The target is the SH3b domain-containing protein of Moraxella pluranimalium.

Target sequence: MLMPSISHARPQCYVDDPTGTPLNVRSTPNGQVIGRLKNGEPLFIIGDAIDSRGRAWLKIIYDTPNGGVEAYIYGEYYSCLDT

Starting nanobody sequence, numbered sequentially rather than by an antibody scheme: QVQLVESGGGLVQAGDSLRLSCAASGRTTNIHAMGWFRQAPGKERERVASIAFMFGGTDYADSVKGRFTISRDNAKRTLYLQMNTLKPEDTAVYYCAARTKGDTEYWGQGTQVTVSS

Computed backbone of the complex, before any changes:
Amino acid sequence: MLMPSISHARPQCYVDDPTGTPLNVRSTPNGQVIGRLKNGEPLFIIGDAIDSRGRAWLKIIYDTPNGGVEAYIYGEYYSCLDT
Amino acid sequence: QVQLVESGGGLVQAGDSLRLSCAASGRTTNIHAMGWFRQAPGKERERVASIAFMFGGTDYADSVKGRFTISRDNAKRTLYLQMNTLKPEDTAVYYCAARTKGDTEYWGQGTQVTVSS
């Protein structure tokens, strides 16, 4: 997998769900669940998108046994270090 | 708290353009998405366009795709809606909305857009 270099500094972000439950990872914004991330896991965020109800989703690189894939998480359950 | 104030509405003719503005103030650093909604007399409020704040991903209602463009200016804390090729069915009160962490939504007062044939 080749990751394009972004010319600007990227924030360091992680899963941060106050309930502590695993965060669903989806193939499209609000789409089929393809995996889960544990609370506290680092996130590799590469973009965002809006679903049909106007809610923000983060586009991430999600690691699978066959390499990283583009996927989406709901845009509420993350925190980023000071950037 | 977040305060949102719309401006730029008015009376125009079919085919004209307008640009709506929404000034945001207060605790704006927690905003994750903003959008424009509209409500015509006797109809339910509908979402027109939305923009996510980290990378600027957008979504548009089918009825406005290709004619309307949502954008924002972070330095001015302002959300815009460029409305081109306006039609009488675009007549509505247009509302700016912001979504912050915790799924809290904030709304502006609305600005009237009237498109005459």
């Amino acid at each position: 997998m080749l990751m394009p270099s972004i010319s600007h500094a990227r924030p360091q972000c992680y899963v941060d769900d106050p309930t502590g439950t695993p965060l669903n990872v989806r193939s499209t914004p609000n789409g089929q669940v393809i995996g889960r991330l544990k609370n506290g896991e680092p996130l590799f965020i590469i973009g965002d998108a809006i679903d049909s109800r106007g809610r923000a989703w983060l586009k991430i690189i999600y690691d699978t046994p066959n390499g990283g894939v583009e996927a989406y998480i709901y845009g509420e359950y993350y925190s980023c270090l000071d950037t | 708290q977040v305060q949102l104030v719309e401006s730029g509405g008015g009376l125009v003719q079919a085919g004209d353009s307008l640009r709506l503005s929404c000034a945001a103030s207060g605790r704006t650093t927690n905003i994750h998405a903003m959008g424009w909604f509209r409500q015509a007399p006797g109809k339910e409020r509908e979402r027109v366009a939305s923009i996510a704040f980290m990378f600027g991903g957008t979504d548009y209602a089918d009825s406005v795709k290709g004619r309307f463009t949502i954008s924002r200016d972070n330095a001015k804390r302002t959300l815009y809606l460029q409305m081109n090729t306006l039609k009488p069915e675009d007549t509505a009160v247009y509302y700016c909305a912001a979504r912050t962490k915790g799924d809290t939504e904030y709304w502006g007062q609305g600005t009237q857009v009237t498109v005459s044939s």

All structures and binding effects described here are computed predictions, and none has been measured.

The first variant changes aspartate 59 to glutamine in the binder's CDR2, where Asp59 rests against the target's Ile50. Compared with the parent, meaning the best design so far, the predicted effect on binding is unfavorable, and the edit is dropped. Gln59 still rests against Ile50, so the contacts do not explain the loss.

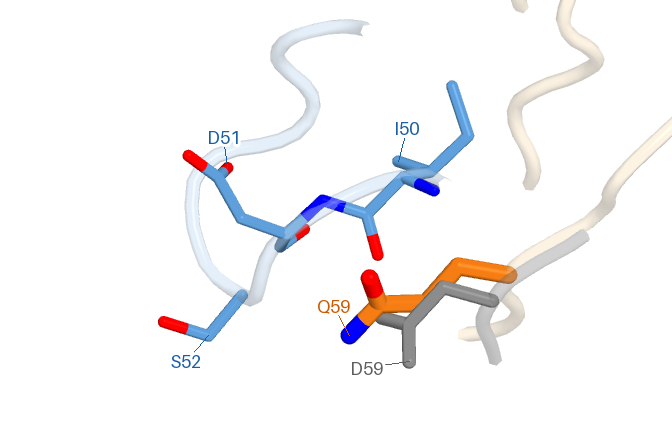
Aspartate 59 to glutamine is shown near the target's Ile50, Asp51 and Ser52, with the old side chain in gray, the new one in orange and target residues in blue. Only one of the repeated predictions is pictured each time, with dashes for its possible hydrogen bonds; the description keeps to bonds found in a majority of the models.

Also in CDR2, Phe55 lies across target residues Ile45, Ile46, Gly47 and Asp48, and its backbone hydrogen-bonds to Asp48. When the binder is modified from phenylalanine 55 to serine, its predicted affinity falls sharply, and the parent stays. No reliable bound structure emerges for the variant. A small polar side chain probably cannot cover this largely nonpolar stretch as the ring does.

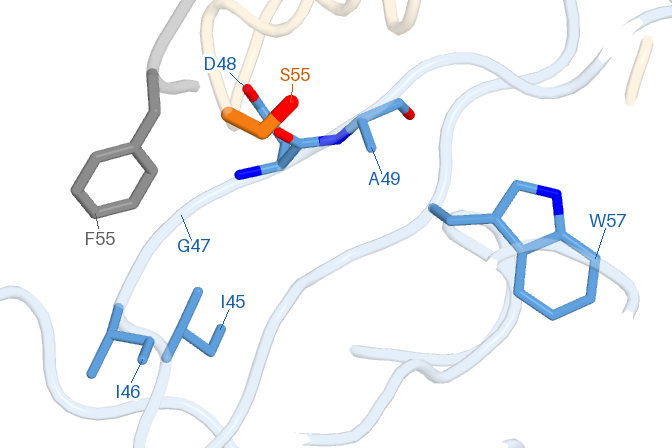
Phenylalanine 55 to serine is overlaid on the parent's pose, beside target residues Ile45 to Ala49 and Trp57.

The same ring over the target's Ile45 to Asp48 is next changed from phenylalanine 55 to tyrosine. Our model estimates that binding is essentially unchanged, so Phe55 remains. Tyr55 preserves the packing and the backbone bond, and adds a hydrogen bond to the backbone of target Ile45. That bond may do little more than repay the cost of taking the hydroxyl out of water.

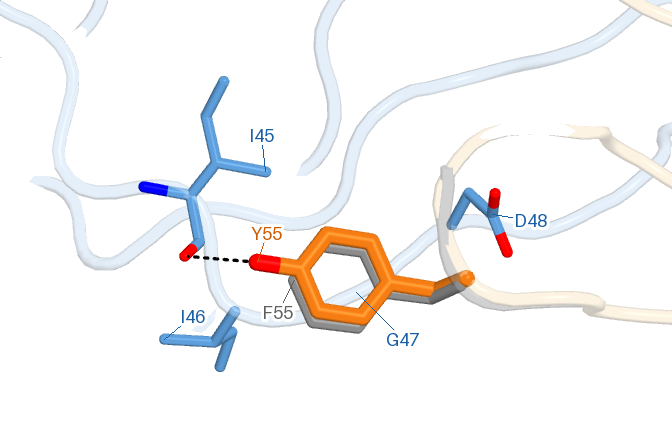
Phenylalanine 55 to tyrosine is shown against target residues Ile45 to Asp48.

Another variant changes phenylalanine 55 to aspartate, at the same contact with the target's Ile45 to Asp48. Once this edit is introduced, the nanobody is expected to be a much weaker binder, and the parent is retained. The complex cannot be modelled with confidence. Aspartate removes the aromatic surface and would bring a negative charge near the target's Asp48, both of which are plausible penalties.

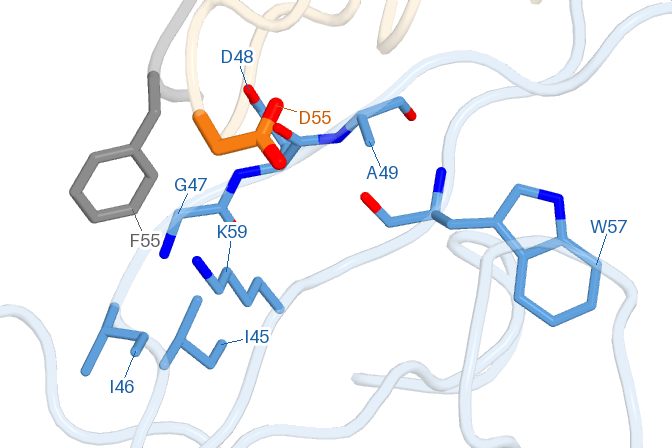
Phenylalanine 55 to aspartate is overlaid on the parent's pose, with target residues Ile45 to Ala49, Trp57 and Lys59.

The neighboring CDR2 residue, Gly56, hydrogen-bonds through its backbone to the target's Asp48. For glycine 56 to tyrosine, the computed verdict is detrimental, and the edit is discarded. The variant's placement on the target is uncertain, which leaves no contacts to explain the decline.

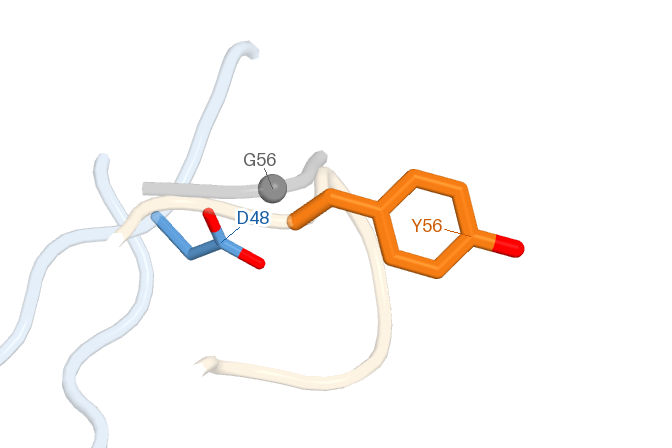
Glycine 56 to tyrosine is shown with the target's Asp48.

In CDR3, Arg99 only grazes the target's Arg55. Arginine 99 to phenylalanine is evaluated for its effect on binding, and the prediction is favorable, making this variant the parent. Phe99 packs against target Gly54 and Arg55. The binder's His32 gains contact with target Arg55 and Ala56, and its Ala33 with Arg55, while framework Arg47 loses its packing against Gly54. The gain likely comes from replacing a positive charge near the target's arginine with a ring that can lie against that side chain.

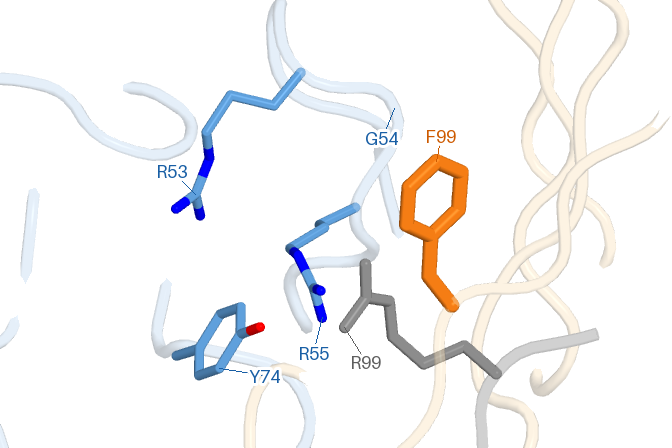
Arginine 99 to phenylalanine is shown with the target's Arg53, Gly54, Arg55 and Tyr74.

Ala52 in CDR2 sits against the target's Asp48 and Ile50. With the binder modified from alanine 52 to isoleucine, modelled affinity falls steeply, and the alanine is kept. No dependable binding arrangement is found. The likely cause is crowding, since a larger, branched side chain here could hold CDR2 away from the target strand.

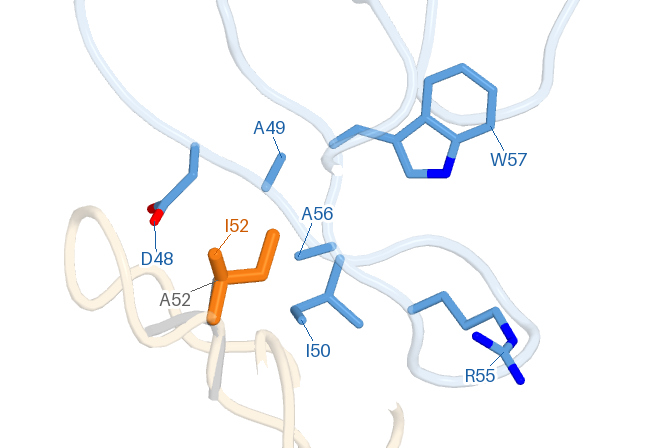
Alanine 52 to isoleucine is overlaid on the parent's pose, among target residues Asp48 to Ile50 and Arg55 to Trp57.

In CDR1, Ala33 touches the target's Arg55 and Ala56. Our model estimates that alanine 33 to serine boosts binding, and the edit is carried forward. Ser33 retains the contact with Ala56 and, although it no longer packs against Arg55, hydrogen-bonds to the backbone of target Gly54. Serine seems small enough to fit the site while offering that backbone a polar partner.

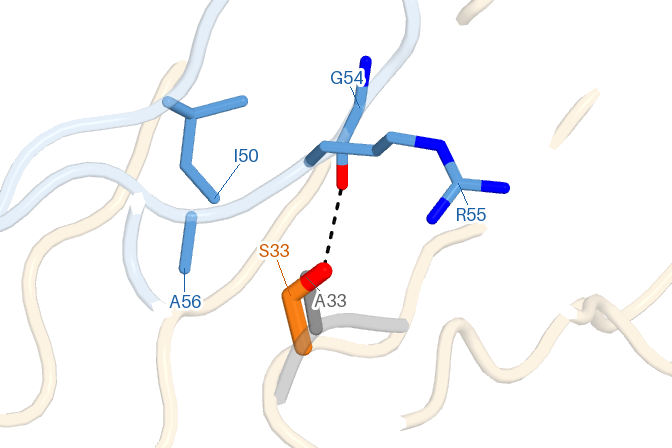
Alanine 33 to serine is shown with the target's Ile50, Gly54, Arg55 and Ala56.

Gly57 supplies another of the backbone hydrogen bonds from CDR2 to the target's Asp48. Once glycine 57 to glutamine is introduced, the nanobody is predicted to bind neither more tightly nor more weakly, and the parent stands. Gln57 keeps the bond and packs against Asp48, and the binder's Asp103 is no longer close to the like charge of target Glu76. Position 57 appears to have room for a side chain, though these changes bring no net benefit.

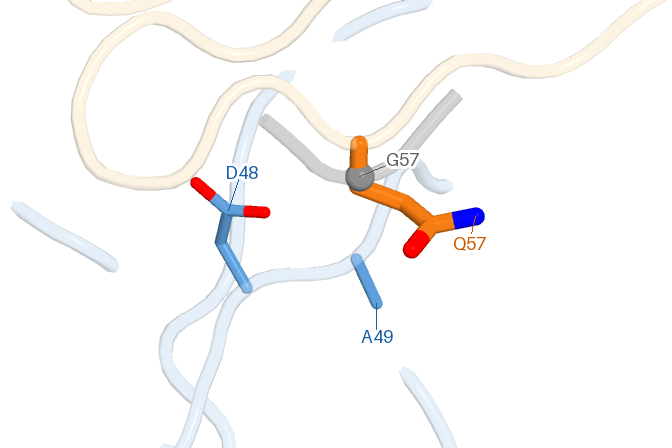
Glycine 57 to glutamine is shown beside the target's Asp48 and Ala49.

One variant combines methionine 54 to valine, phenylalanine 55 to tyrosine and glycine 57 to serine. In the parent, all three CDR2 residues bond through their backbones to the target's Asp48, while Met54 touches target Leu58 and Tyr78 and Phe55 covers Ile45 to Asp48. The computed verdict is beneficial, and all three edits pass into the new parent.

The backbone bonds persist. Val54 holds on to Leu58 but not Tyr78, and Tyr55 again adds a hydrogen bond to the backbone of Ile45. Ser57 packs against Asp48 and makes further hydrogen bonds to both its backbone and its side chain. This denser network may help, and the tyrosine edit was neutral by itself in an earlier parent, but no single edit can be given the credit.

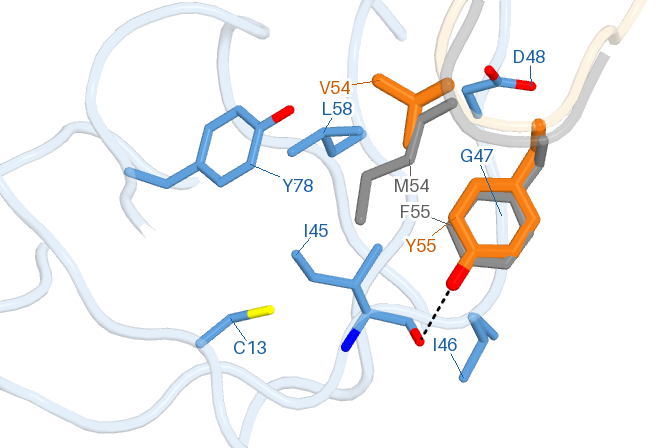
Phenylalanine 55 to tyrosine and methionine 54 to valine are shown with target residues including Ile45 to Asp48, Leu58 and Tyr78.

The next variant joins tyrosine 55 to asparagine, serine 57 to leucine and aspartate 103 to asparagine. Tyr55 covers the target's Ile45 to Asp48, and Ser57 bonds to Asp48. Asp103, in CDR3, forms a salt bridge and a backbone hydrogen bond with target Arg55, and also bonds to Tyr74. The predicted effect on binding is strongly unfavorable, and none of the edits is adopted. The model cannot settle on a bound structure. Loss of the ring at position 55 fits the earlier serine and aspartate results, but the three effects are not separated here.

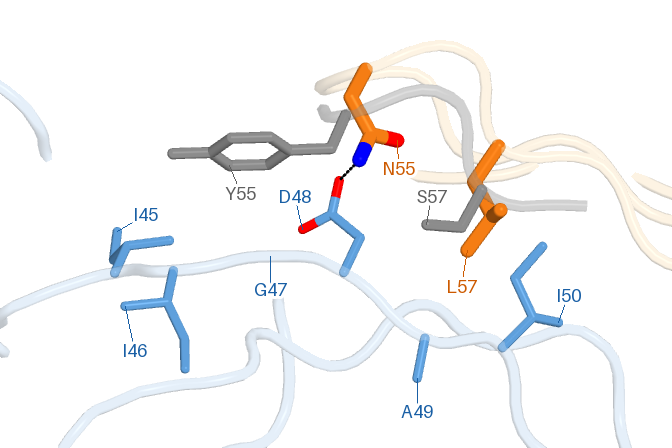
Tyrosine 55 to asparagine and serine 57 to leucine are shown along target residues Ile45 to Ile50.

A further combination comprises valine 54 to aspartate, serine 57 to glycine and phenylalanine 99 to glycine. Val54 touches the target's Leu58 and, like Ser57, bonds to Asp48, while Phe99 lies against target Gly54 and Arg55. With these edits, expected affinity falls a long way, and the parent is unchanged. No trustworthy complex is obtained. Placing a charge beside Leu58, removing the serine hydroxyl and stripping away the CDR3 ring could each contribute, in unknown shares.

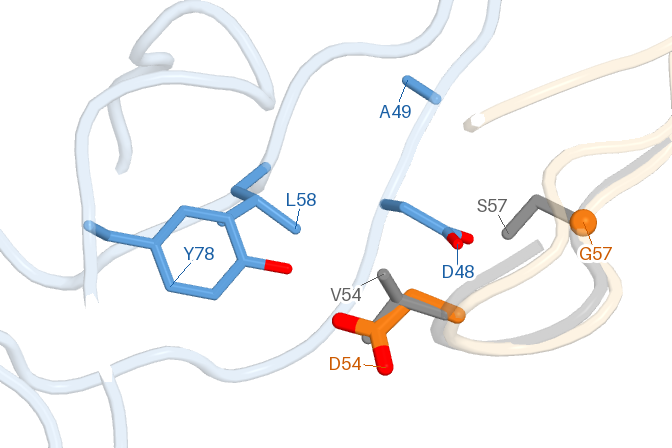
Valine 54 to aspartate and serine 57 to glycine are overlaid on the parent's pose, with the target's Asp48, Ala49, Leu58 and Tyr78.

The reversion of tyrosine 55 to phenylalanine concerns the ring that covers the target's Ile45 to Asp48 and hydrogen-bonds to the backbone of Ile45. Our model estimates no real change in binding, so Tyr55 stays. Phe55 loses the bond to Ile45 but keeps the packing and the backbone bond to Asp48. In two different parents, then, the hydroxyl appears dispensable.

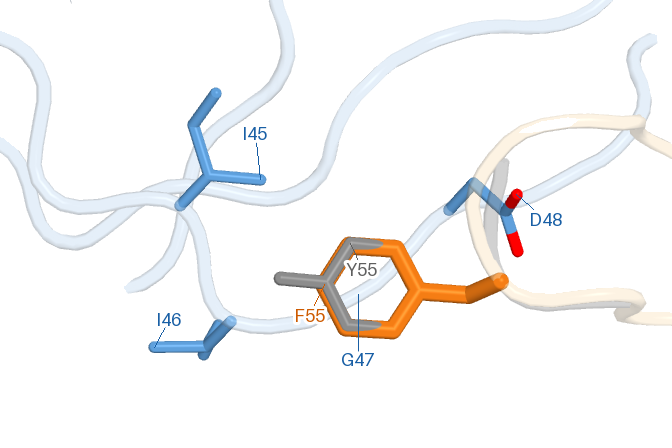
Tyrosine 55 to phenylalanine is shown against target residues Ile45 to Asp48.

The same contact with the target's Ile45 to Asp48 is altered by tyrosine 55 to aspartate. Once the edit is in place, the nanobody is modelled as a far weaker binder, and the variant is set aside. Its binding position is again unresolved. The improvements accumulated since the start evidently do not compensate for exchanging this ring for a small acidic group.

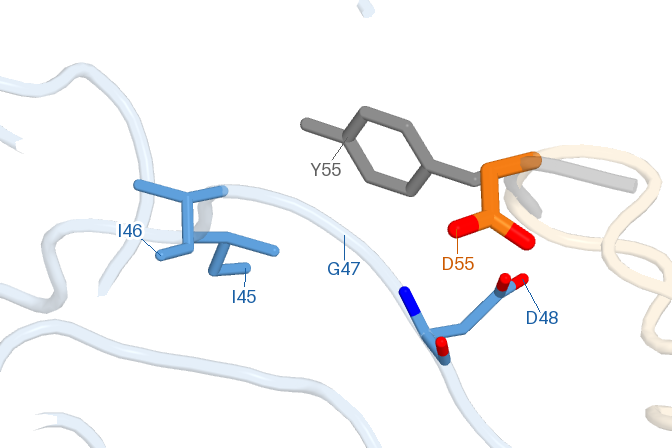
Tyrosine 55 to aspartate is overlaid on the parent's pose, beside target residues Ile45 to Asp48.

In CDR1, His32 packs against the target's Arg55 and Ala56 and hydrogen-bonds to the backbone of Ala56. For histidine 32 to leucine, the computed verdict is beneficial, and the variant becomes the parent. Leu32 lies instead against target Gly75 and Glu76. The binder's Glu105 gains a salt bridge with target Arg55 and its Arg47 packs against Ser52, while its Asp103 loses a backbone bond to Arg55. The benefit may come from nonpolar packing on the target loop, from the rearrangement around Arg55, or from both.

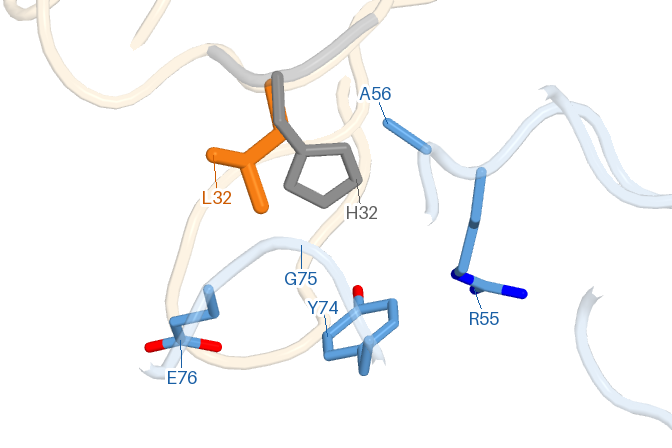
Histidine 32 to leucine is shown with the target's Arg55, Ala56, Tyr74, Gly75 and Glu76.

Glycine 56 to tryptophan replaces a CDR2 residue whose only contact is a backbone hydrogen bond to the target's Asp48. The predicted effect on binding is neutral, and Gly56 is retained. Trp56 keeps that bond and adds no contacts, suggesting that its ring points away from the target. Bulk alone is therefore unlikely to account for the earlier tyrosine result, although the parents differ.

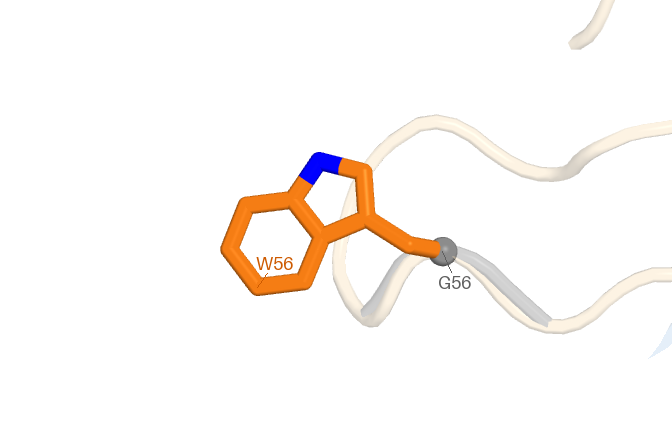
Glycine 56 to tryptophan is shown with no target residue near enough to be drawn.

Asp103 in CDR3 forms a salt bridge with the target's Arg55. When the binder is modified from aspartate 103 to asparagine alone, its predicted affinity holds steady, and the parent is kept. Asn103 hydrogen-bonds to Arg55, and the binder's Arg47 loses its packing against target Ser52. A neutral polar partner seems sufficient here, perhaps because the binder's Glu105 also pairs with Arg55. This edit is thus an unlikely main cause of the loss in the earlier combination that contained it.

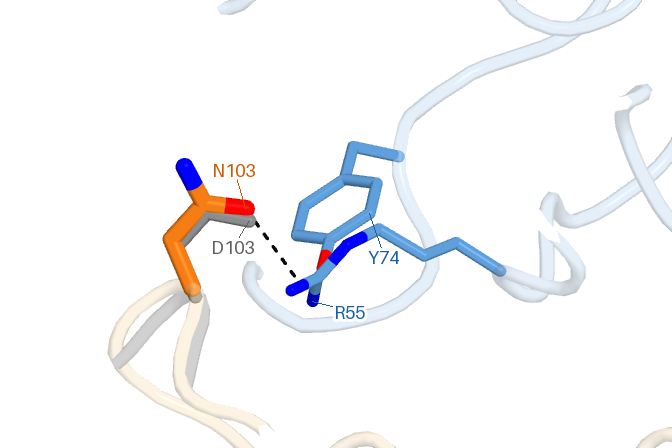
Aspartate 103 to asparagine is shown with the target's Arg55 and Tyr74.

The best design overall is the parent established by histidine 32 to leucine. It carries Leu32, Ser33, Val54, Tyr55, Ser57 and Phe99, has a confidently modelled interface, and is predicted to bind far better than the starting nanobody.

Final sequence: QVQLVESGGGLVQAGDSLRLSCAASGRTTNILSMGWFRQAPGKERERVASIAFVYGSTDYADSVKGRFTISRDNAKRTLYLQMNTLKPEDTAVYYCAAFTKGDTEYWGQGTQVTVSS

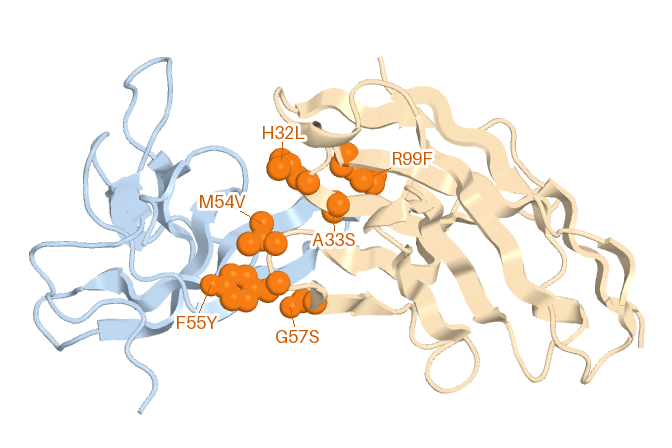
The whole final complex is shown with the target in pale blue, the binder in pale orange and the side chains that differ from the start as orange spheres.

The predictions favor a binder whose CDR2 follows the target strand from Ile45 to Ile50, with the backbone of binder residues 54 to 57 hydrogen-bonding to Asp48. Position 55 needs an aromatic ring, and phenylalanine and tyrosine serve equally well. Beside the target's Ile50, alanine is preferred to isoleucine at position 52, and aspartate to glutamine at 59. A nonpolar residue at 54 against target Leu58 and a serine at 57 fit well, although valine and serine are supported only as part of a combination.

Around the target's Gly54 to Ala56, the predictions favor phenylalanine over arginine at binder position 99, a small hydrogen-bonding serine at 33, and acidic or polar partners for Arg55, with the charge at 103 optional. Leucine at 32 suits the neighboring target loop at Gly75 and Glu76. The changes to avoid are small polar or acidic residues at 55, branched bulk at 52 and a positive charge at 99, while a large ring at 56 offers no predicted gain and can be costly.